# Minibinder mutations against an NADPH-dependent FMN reductase-like protein

The target is an NADPH-dependent FMN reductase-like domain-containing protein.

Target sequence: MKVCGIVGSPKKKGNVDLLVSKVLEGASSQGAETEKLYLNDMQIKPCQSCGKDPYPEYCRVDDDMKLIYAVLESFDSIVLGSPVYFDSVSAQTKLMIDRCNCVMPYLSRPDGTYEFERRIQKRKKGVFIAVAGLHQEFNTILTTVKGFFHWGNIELTETILYAHEGGLGCVREDKAVMNHAFEVGSAL

Starting binder: MKLEDMDEFEAKSLVQKLEEALENPDSGLSPEERRAMRRSIRKAIEMYGLPDGPLLDDEDDLN

In silico complex, binder last:
């Protein structure tokens, strides 16, 4: 079993990174092969609104997004973590999500109508992690990520919403949340 | 995925993608492709009760 953690926070060893890592640690305790990607270290250009179907590719822009497409095609589980910035995901996370715009290409039918062609065939399980300050709401970030999970063929099995007033990596001291994250990973 | 097998979220996604293609001059759509896209949008709106929009003008429907 292969599990990929995708960290949308720019802060290594921050709360998002620690929670993603703890979910991966839980998966690894059950024999999973794990990989972790930091979006802030990746060269992903914004969607260019090309207008043309990129088939057989997922996008015509050649950059580090190809690593994300490979993960979506072949991994068994995806763990996505992001801070809440302006009610939604980080800019780095939104760049990745927007570059999935052509993952759901349309296809003409003989009767003169259109449908979706399912290009991501591997059904996956997923975990979403959002970290915010205590007075933030999570409704908008959940709406923002819905299409990524849906069209990436990822069943969202667990969401971890962590609100805090601490500093960098303060979740390390929250045993209940860290134990929950581990258990979520071990159940993948 | 056929339109009749979609849920409302998926049908809205199809409508959005087709509308974006119709409005983007770089799509390079033929008149036949444009008509087919408009038919599909109309069918999705009717089947799932979606809001009707100006891109559904019937000047592109050919008898």
């Amino acid at each position: 079993m292969k599990v990929c953690g995708i960290v949308g926070s720019p802060k290594k060893k921050g709360n998002v990174d620690l929670l993603v890592s703890k979910v991966l640690e839980g998966a690894s305790s059950q024999g999973a092969e794990t990989e972790k990607l930091y979006l802030n270290d990746m060269q992903i250009k914004p969607c260019q609104s090309c207008g043309k179907d990129p088939y057989p590719e997922y996008c015509r822009v050649d950059d580090d997004m190809k690593l994300i497409y490979a993960v979506l095609e072949s991994f068994d589980s995806i763990v996505l973590g992001s801070p809440v910035y302006f009610d939604s995901v980080s800019a780095q996370t939104k760049l990745m999500i927007d570059r999935c715009n052509c993952v759901m290409p349309y296809l003409s039918r003989p009767d003169g109508t259109y449908e979706f062609e399912r290009r991501i065939q591997k059904r996956k399980k997923g975990v979403f992690i959002a970290v915010a300050g205590l007075h933030q709401e999570f409704n908008t970030i959940l709406t923002t990520v819905k299409g990524f999970f849906h069209w990436g063929n990822i069943e969202l099995t667990e969401t971890i919403l962590y609100a805090h007033e601490g500093g960098l990596g303060c979740v390390r001291e929250d045993k209940a949340v860290m134990n929950h994250a581990f258990e979520v990973g071990s159940a993948l | 995925m056929k339109l009749e097998d979609m849920d409302e979220f998926e049908a809205k996604s199809l409508v959005q993608k087709l509308e974006e293609a119709l409005e983007n001059p770089d799509s390079g759509l033929s008149p036949e492709e444009r008509r087919a896209m408009r038919r599909s949008i109309r069918k999705a709106i009717e089947m799932y009760g979606l809001p009707d929009g100006p891109l559904l003008d019937d000047e592109d429907d050919l008898n």

All structures and effects on binding reported here are computed, not measured.

## 1. Met37Asn

Binder Met37, in helix 2, packs against target Tyr106 and Tyr114. With Met37Asn in place, the binder is predicted to fall far below the reference (the best design so far, initially the starting binder). No reliable pose emerges. Short, polar asparagine probably cannot replace methionine's hydrophobic contact with the rings.

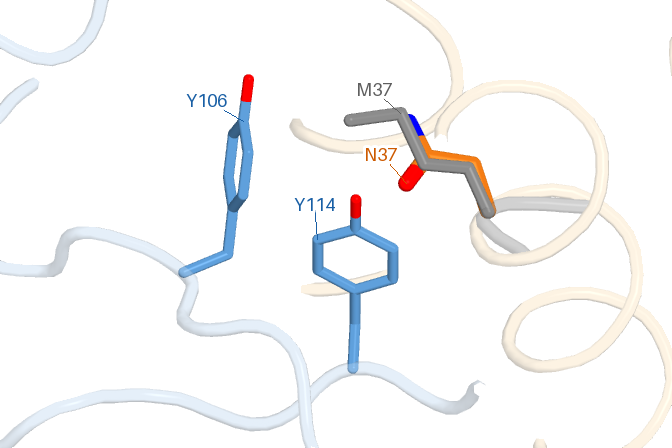
Met37Asn overlaid on the earlier pose beside target Tyr106 and Tyr114, with the old side chain gray, the new one orange and target residues blue. Throughout, dashed lines are the polar contacts of just the one model drawn; the discussion ignores those that don't recur across predictions.

## 2. Lys2Tyr + Glu10Lys + Lys17Tyr + Ala36Arg

Binder Lys2 lies by target Arg109 and Glu115, Glu10 hydrogen-bonds to target His150, Lys17 bonds to the target's Asn101 backbone, and Ala36 rests on target Tyr114. The predicted effect on binding is a large reduction. The pose is uncertain; lost hydrogen bonds or added bulk could be responsible.

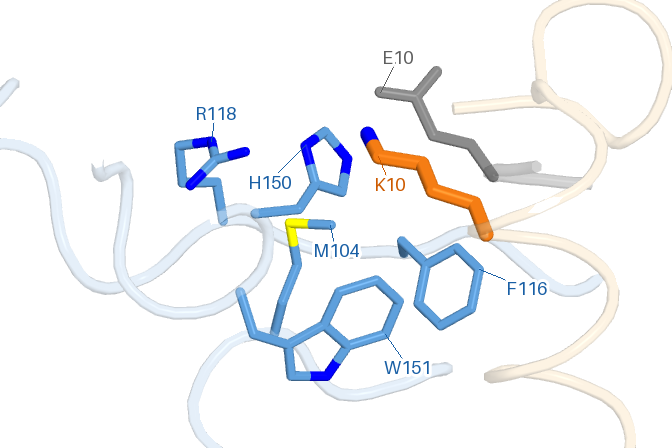
Glu10Lys with target Met104, Phe116, Arg118, His150 and Trp151.

## 3. Glu20Asp

Binder Glu20, in helix 1, grazes target Asn101. Glu20Asp leaves predicted binding essentially unchanged, and the reference stays. Asp20 makes no lasting contact, suggesting that this position contributes little.

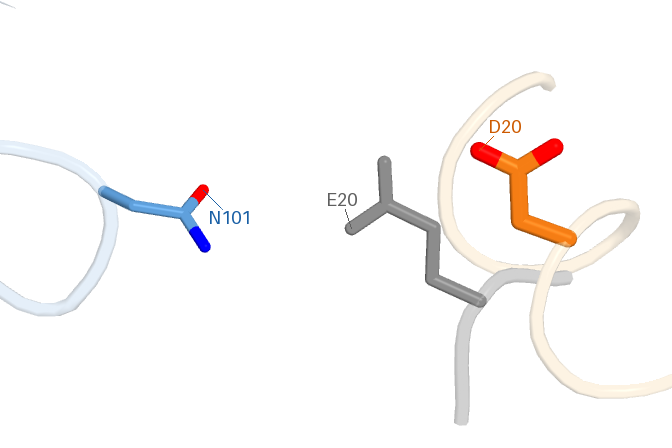
Glu20Asp with target Asn101.

## 4. Met1Glu + Leu18Phe

Binder Met1 packs on target Phe116, their backbones hydrogen-bonded, while Leu18 lies against target Tyr106 and Tyr114. Modelled binding after Met1Glu + Leu18Phe is worse than that of the reference. The binder cannot be placed reliably. A charge may suit the aromatic surface poorly, or phenylalanine may crowd the tyrosines.

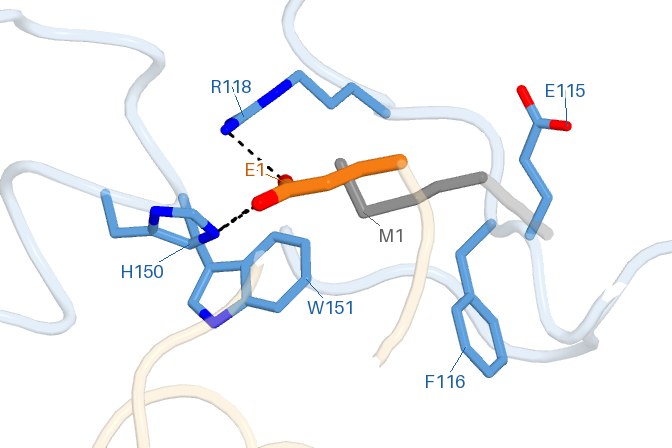
Met1Glu with target Glu115, Phe116, Arg118, His150 and Trp151.

## 5. Glu10Asp

Binder Glu10, in helix 1, hydrogen-bonds to target His150 and packs against it and Trp151. With Glu10Asp, binding rises in the model, and this design becomes the reference. Asp10 hydrogen-bonds to both residues and contacts target Phe116, so the shorter side chain seems to position its carboxylate better. Binder Lys17 also gains a hydrogen bond to target Asn101 and packing on Trp151.

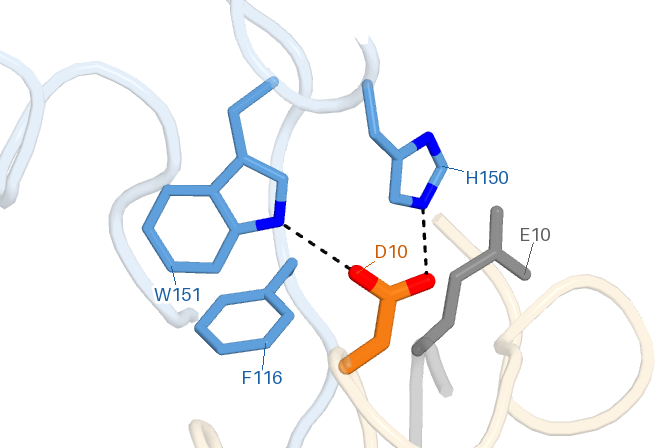
Glu10Asp with target Phe116, His150 and Trp151.

## 6. Lys2Arg + Phe9His

Binder Lys2 now only brushes target Arg109 and Glu115, while Phe9, in helix 1, packs on target Gly147 and Trp151. With Lys2Arg + Phe9His, the binder is predicted to underperform the reference. Smaller, more polar His9 hardly reaches those residues, and Arg2 contacts target Glu115 but sits near positively charged Arg109. Lost packing and repulsion are both plausible causes.

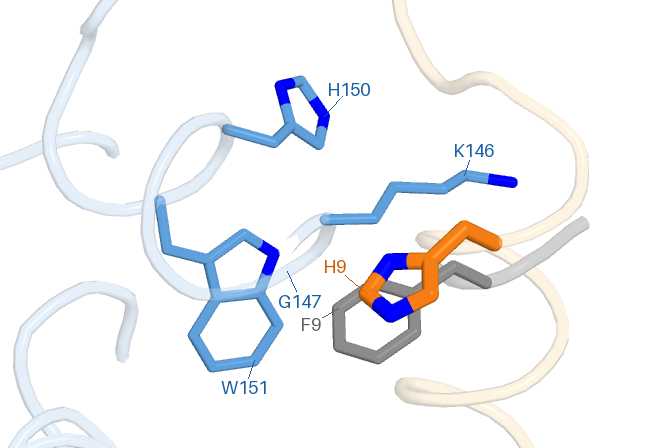
Phe9His with target Lys146, Gly147, His150 and Trp151.

## 7. Phe9Trp + Leu14Phe

In helix 1, binder Phe9 contacts target Gly147 and Trp151, and Leu14 contacts target Phe116. The computed effect of Phe9Trp + Leu14Phe is an improvement, and both enter the reference. Trp9 additionally reaches target His150, while Phe14 spreads across target Tyr114, Glu115 and Phe116. Larger aromatic side chains probably cover more surface, though their separate contributions are unknown.

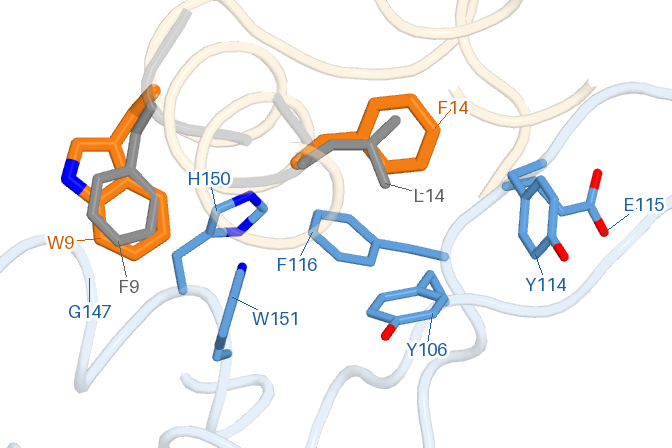
Phe9Trp and Leu14Phe with target Tyr106, Tyr114, Glu115, Phe116, Gly147, His150 and Trp151.

## 8. Phe14Tyr + Arg39Met

Binder Phe14 lies along target Tyr114 to Phe116, and Arg39, in helix 2, hydrogen-bonds to the target's Gly112 backbone. Phe14Tyr + Arg39Met greatly weakens predicted binding. No dependable pose results. Tyrosine may bury an unpaired hydroxyl, and methionine cannot donate arginine's hydrogen bond; either could matter.

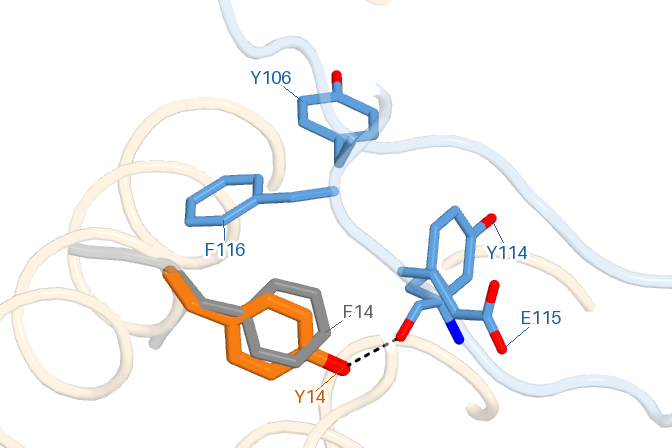
Phe14Tyr with target Tyr106, Tyr114, Glu115 and Phe116.

## 9. Ser13Gln

Binder Ser13, in helix 1, touches target Trp151. Predicted binding after Ser13Gln is better than that of the reference, and the mutation is kept. Gln13 contacts target Phe116 as well as Trp151, probably because its longer side chain fills space beside the rings.

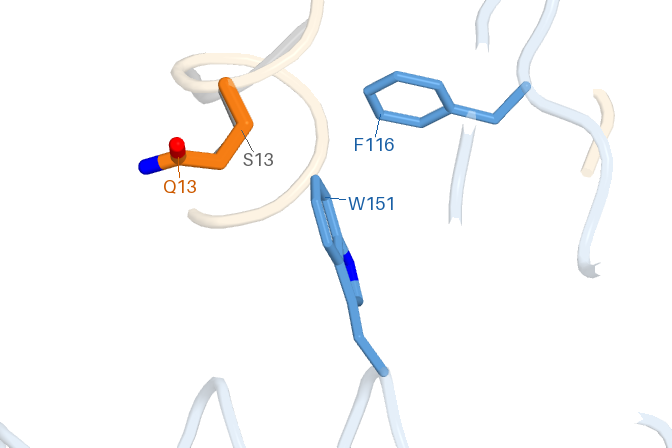
Ser13Gln with target Phe116 and Trp151.

## 10. Glu33Val

Binder Glu33, in helix 2, skims target Tyr114. With Glu33Val, modelled binding drops. Val33 is equally peripheral, so contacts do not explain the loss; valine's lower helix propensity might.

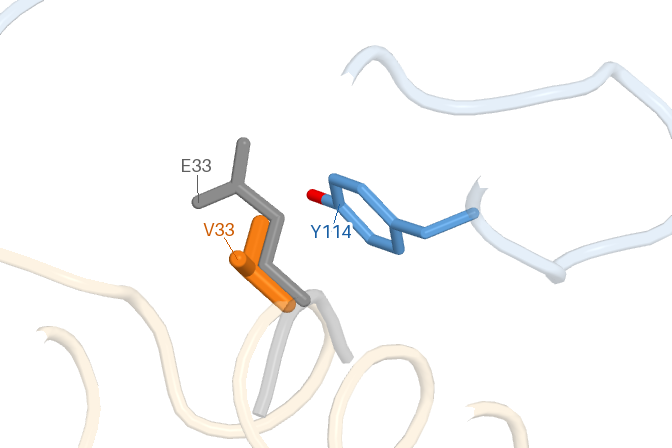
Glu33Val with target Tyr114.

## 11. Asp5Glu + Glu32Ala + Ala36Gly + Lys43Gln

Binder Asp5 and Glu32 have no persistent target contacts; in helix 2, Ala36 packs on target Tyr114 and Lys43 on target Thr113. With these mutations, the binder is predicted to outperform the reference, and all are carried forward.

Glu5 and Ala32 make no lasting contact, Gly36 lightly touches target Gly112 to Tyr114, and Gln43 grazes Thr113. Binder Gln13 loses target Phe116, and binder Arg39 now bonds to the target backbone at Asp111 instead of Gly112. These contacts offer no clear explanation for the gain.

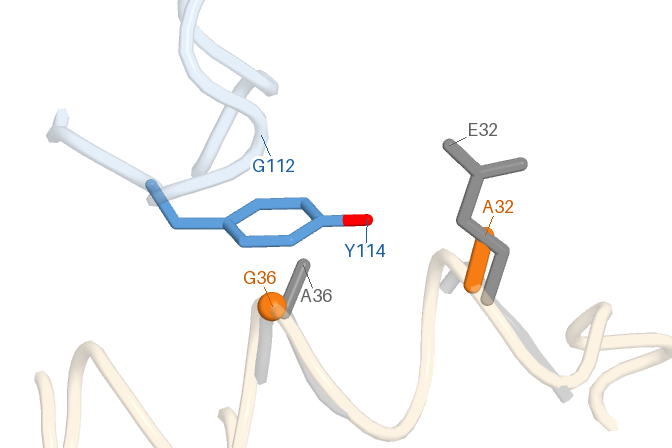
Ala36Gly and Glu32Ala with target Gly112 and Tyr114.

## 12. Lys2Arg + Met37Arg + Arg39Phe + Gln43Glu

Binder Lys2 is near target Arg109, Met37 packs on target Tyr106 and Tyr114, Arg39 bonds to the target's Asp111 backbone, and Gln43 brushes target Thr113. The predicted effect, judged against the reference, is a reduction in binding.

Arg37 packs against and hydrogen-bonds to both tyrosines, but Phe39 loses the backbone bond. Arg2 remains near a like charge, and Glu43 loses contact. The new bonds may not repay the lost one and the cost of burying a charge.

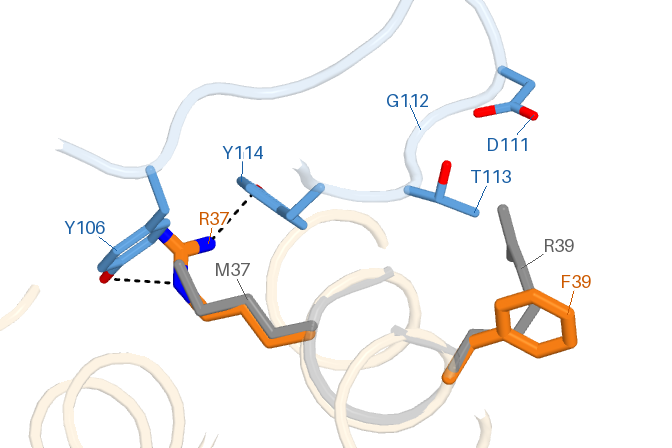
Met37Arg and Arg39Phe with target Tyr106, Asp111, Gly112, Thr113 and Tyr114.

## 13. Lys2Tyr + Ser40Leu

Binder Lys2 neighbors target Arg109, and Ser40, in helix 2, hydrogen-bonds to the target's Tyr114 backbone. Lys2Tyr + Ser40Leu sharply weakens computed binding. The pose is unreliable. Leucine removes a hydroxyl and adds bulk near the target backbone, a plausible cause, although Tyr2 could also contribute.

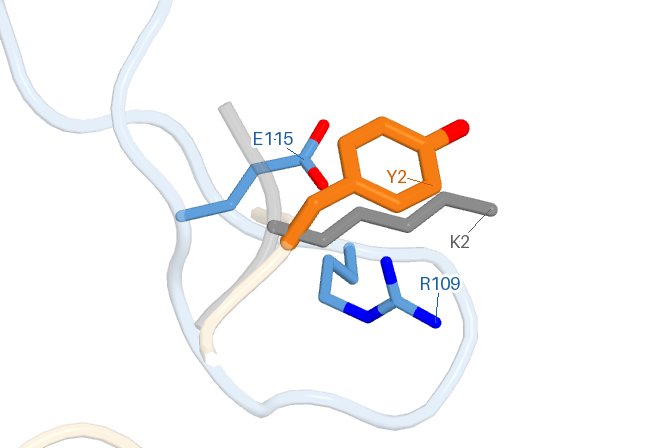
Lys2Tyr overlaid on the earlier pose, with target Arg109 and Glu115.

## 14. Met6Val + Asp10Glu + Leu18Ala + Ala21Glu

Binder Met6 packs on target Phe116, Asp10 bonds to target His150 and Trp151, Leu18 contacts target Tyr106 and Tyr114, and Ala21 grazes that same Tyr106. Predicted binding after these mutations is far worse than that of the reference. No trustworthy pose is found. Undoing the earlier gain at position 10 while shrinking hydrophobic side chains probably removes too much contact, and Glu21 may add to the loss.

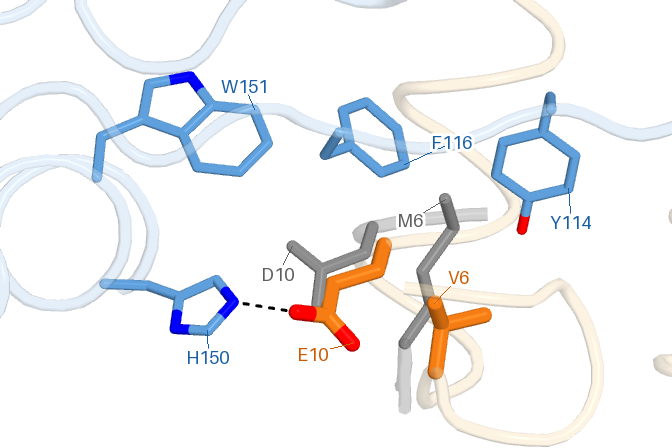
Asp10Glu and Met6Val with target Tyr114, Phe116, His150 and Trp151.

## 15. Met1Tyr

Binder Met1, in the N-terminal loop, packs on target Met104 and Phe116 and shares a backbone hydrogen bond with the latter. With Met1Tyr, binding falls in the model. Tyr1 keeps the same contacts, leaving the result unexplained; flexible methionine may simply fit better.

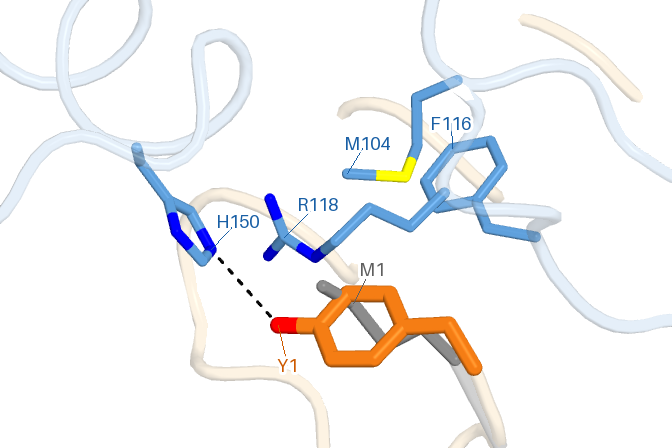
Met1Tyr with target Met104, Phe116, Arg118 and His150.

## 16. Met1Trp + Ala21Asp

Binder Met1 lies against target Met104 and Phe116, and Ala21, in helix 1, just reaches target Tyr106. With Met1Trp + Ala21Asp, the binder is predicted to underperform the reference by a wide margin. Trp1 adds contact with target His150 and Asp21 hydrogen-bonds to target Tyr106, so the contacts do not account for the loss. A poorly fitting ring or a partly buried charge might.

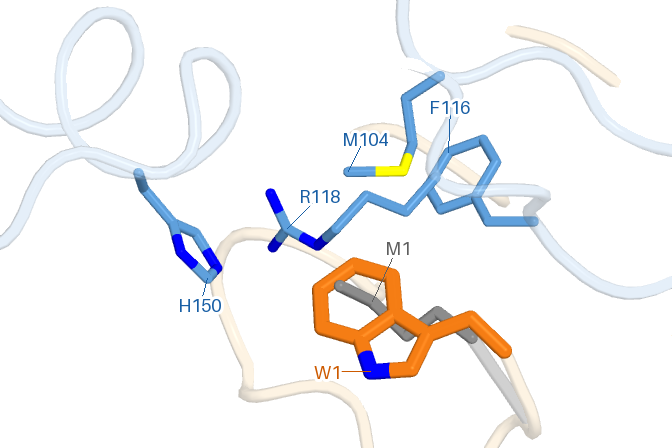
Met1Trp with target Met104, Phe116, Arg118 and His150.

## The final design and what the target favors

Design 11 is the best overall, with a confidently modelled interface and predicted binding far better than at the start. It carries Asp5Glu + Phe9Trp + Glu10Asp + Ser13Gln + Leu14Phe + Glu32Ala + Ala36Gly + Lys43Gln.

Final binder: MKLEEMDEWDAKQFVQKLEEALENPDSGLSPAERRGMRRSIRQAIEMYGLPDGPLLDDEDDLN

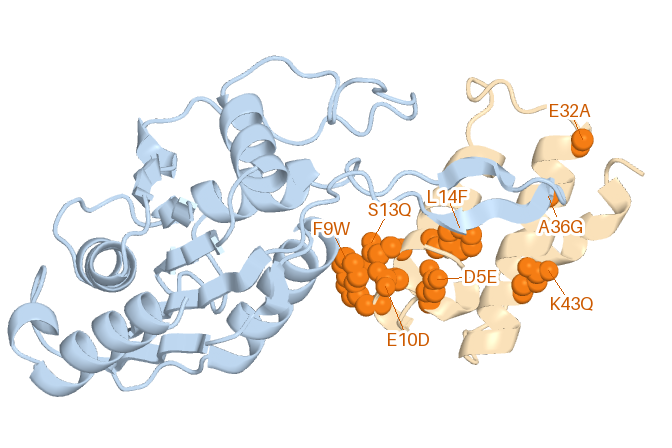
The final complex, with the target pale blue, the binder pale orange and side chains that differ from the start as orange spheres.

The predictions favor covering the target's aromatic residues while satisfying nearby hydrogen-bonding groups. Around target His150 and Trp151, they favor a short acid at binder position 10 and glutamine at 13. Large aromatics, Trp9 and Phe14, are favored as a pair, the latter lying along target Tyr114 to Phe116. Binder Met1 and Met6 cover target Phe116, while binder Leu18 and Met37 provide hydrophobic packing on target Tyr106 and Tyr114. Binder Lys17, Arg39 and Ser40 supply hydrogen bonds to the target backbone at Asn101, Asp111 and Tyr114, respectively.

In the binder, the predictions disfavor asparagine at 37, tyrosine at 1 and valine at 33. Evidence from combined mutations argues more tentatively against acids at 21, smaller side chains at 6, 9 and 18, and replacing the hydrogen-bond donors at 17, 39 and 40. Extra contacts alone do not ensure better predicted binding.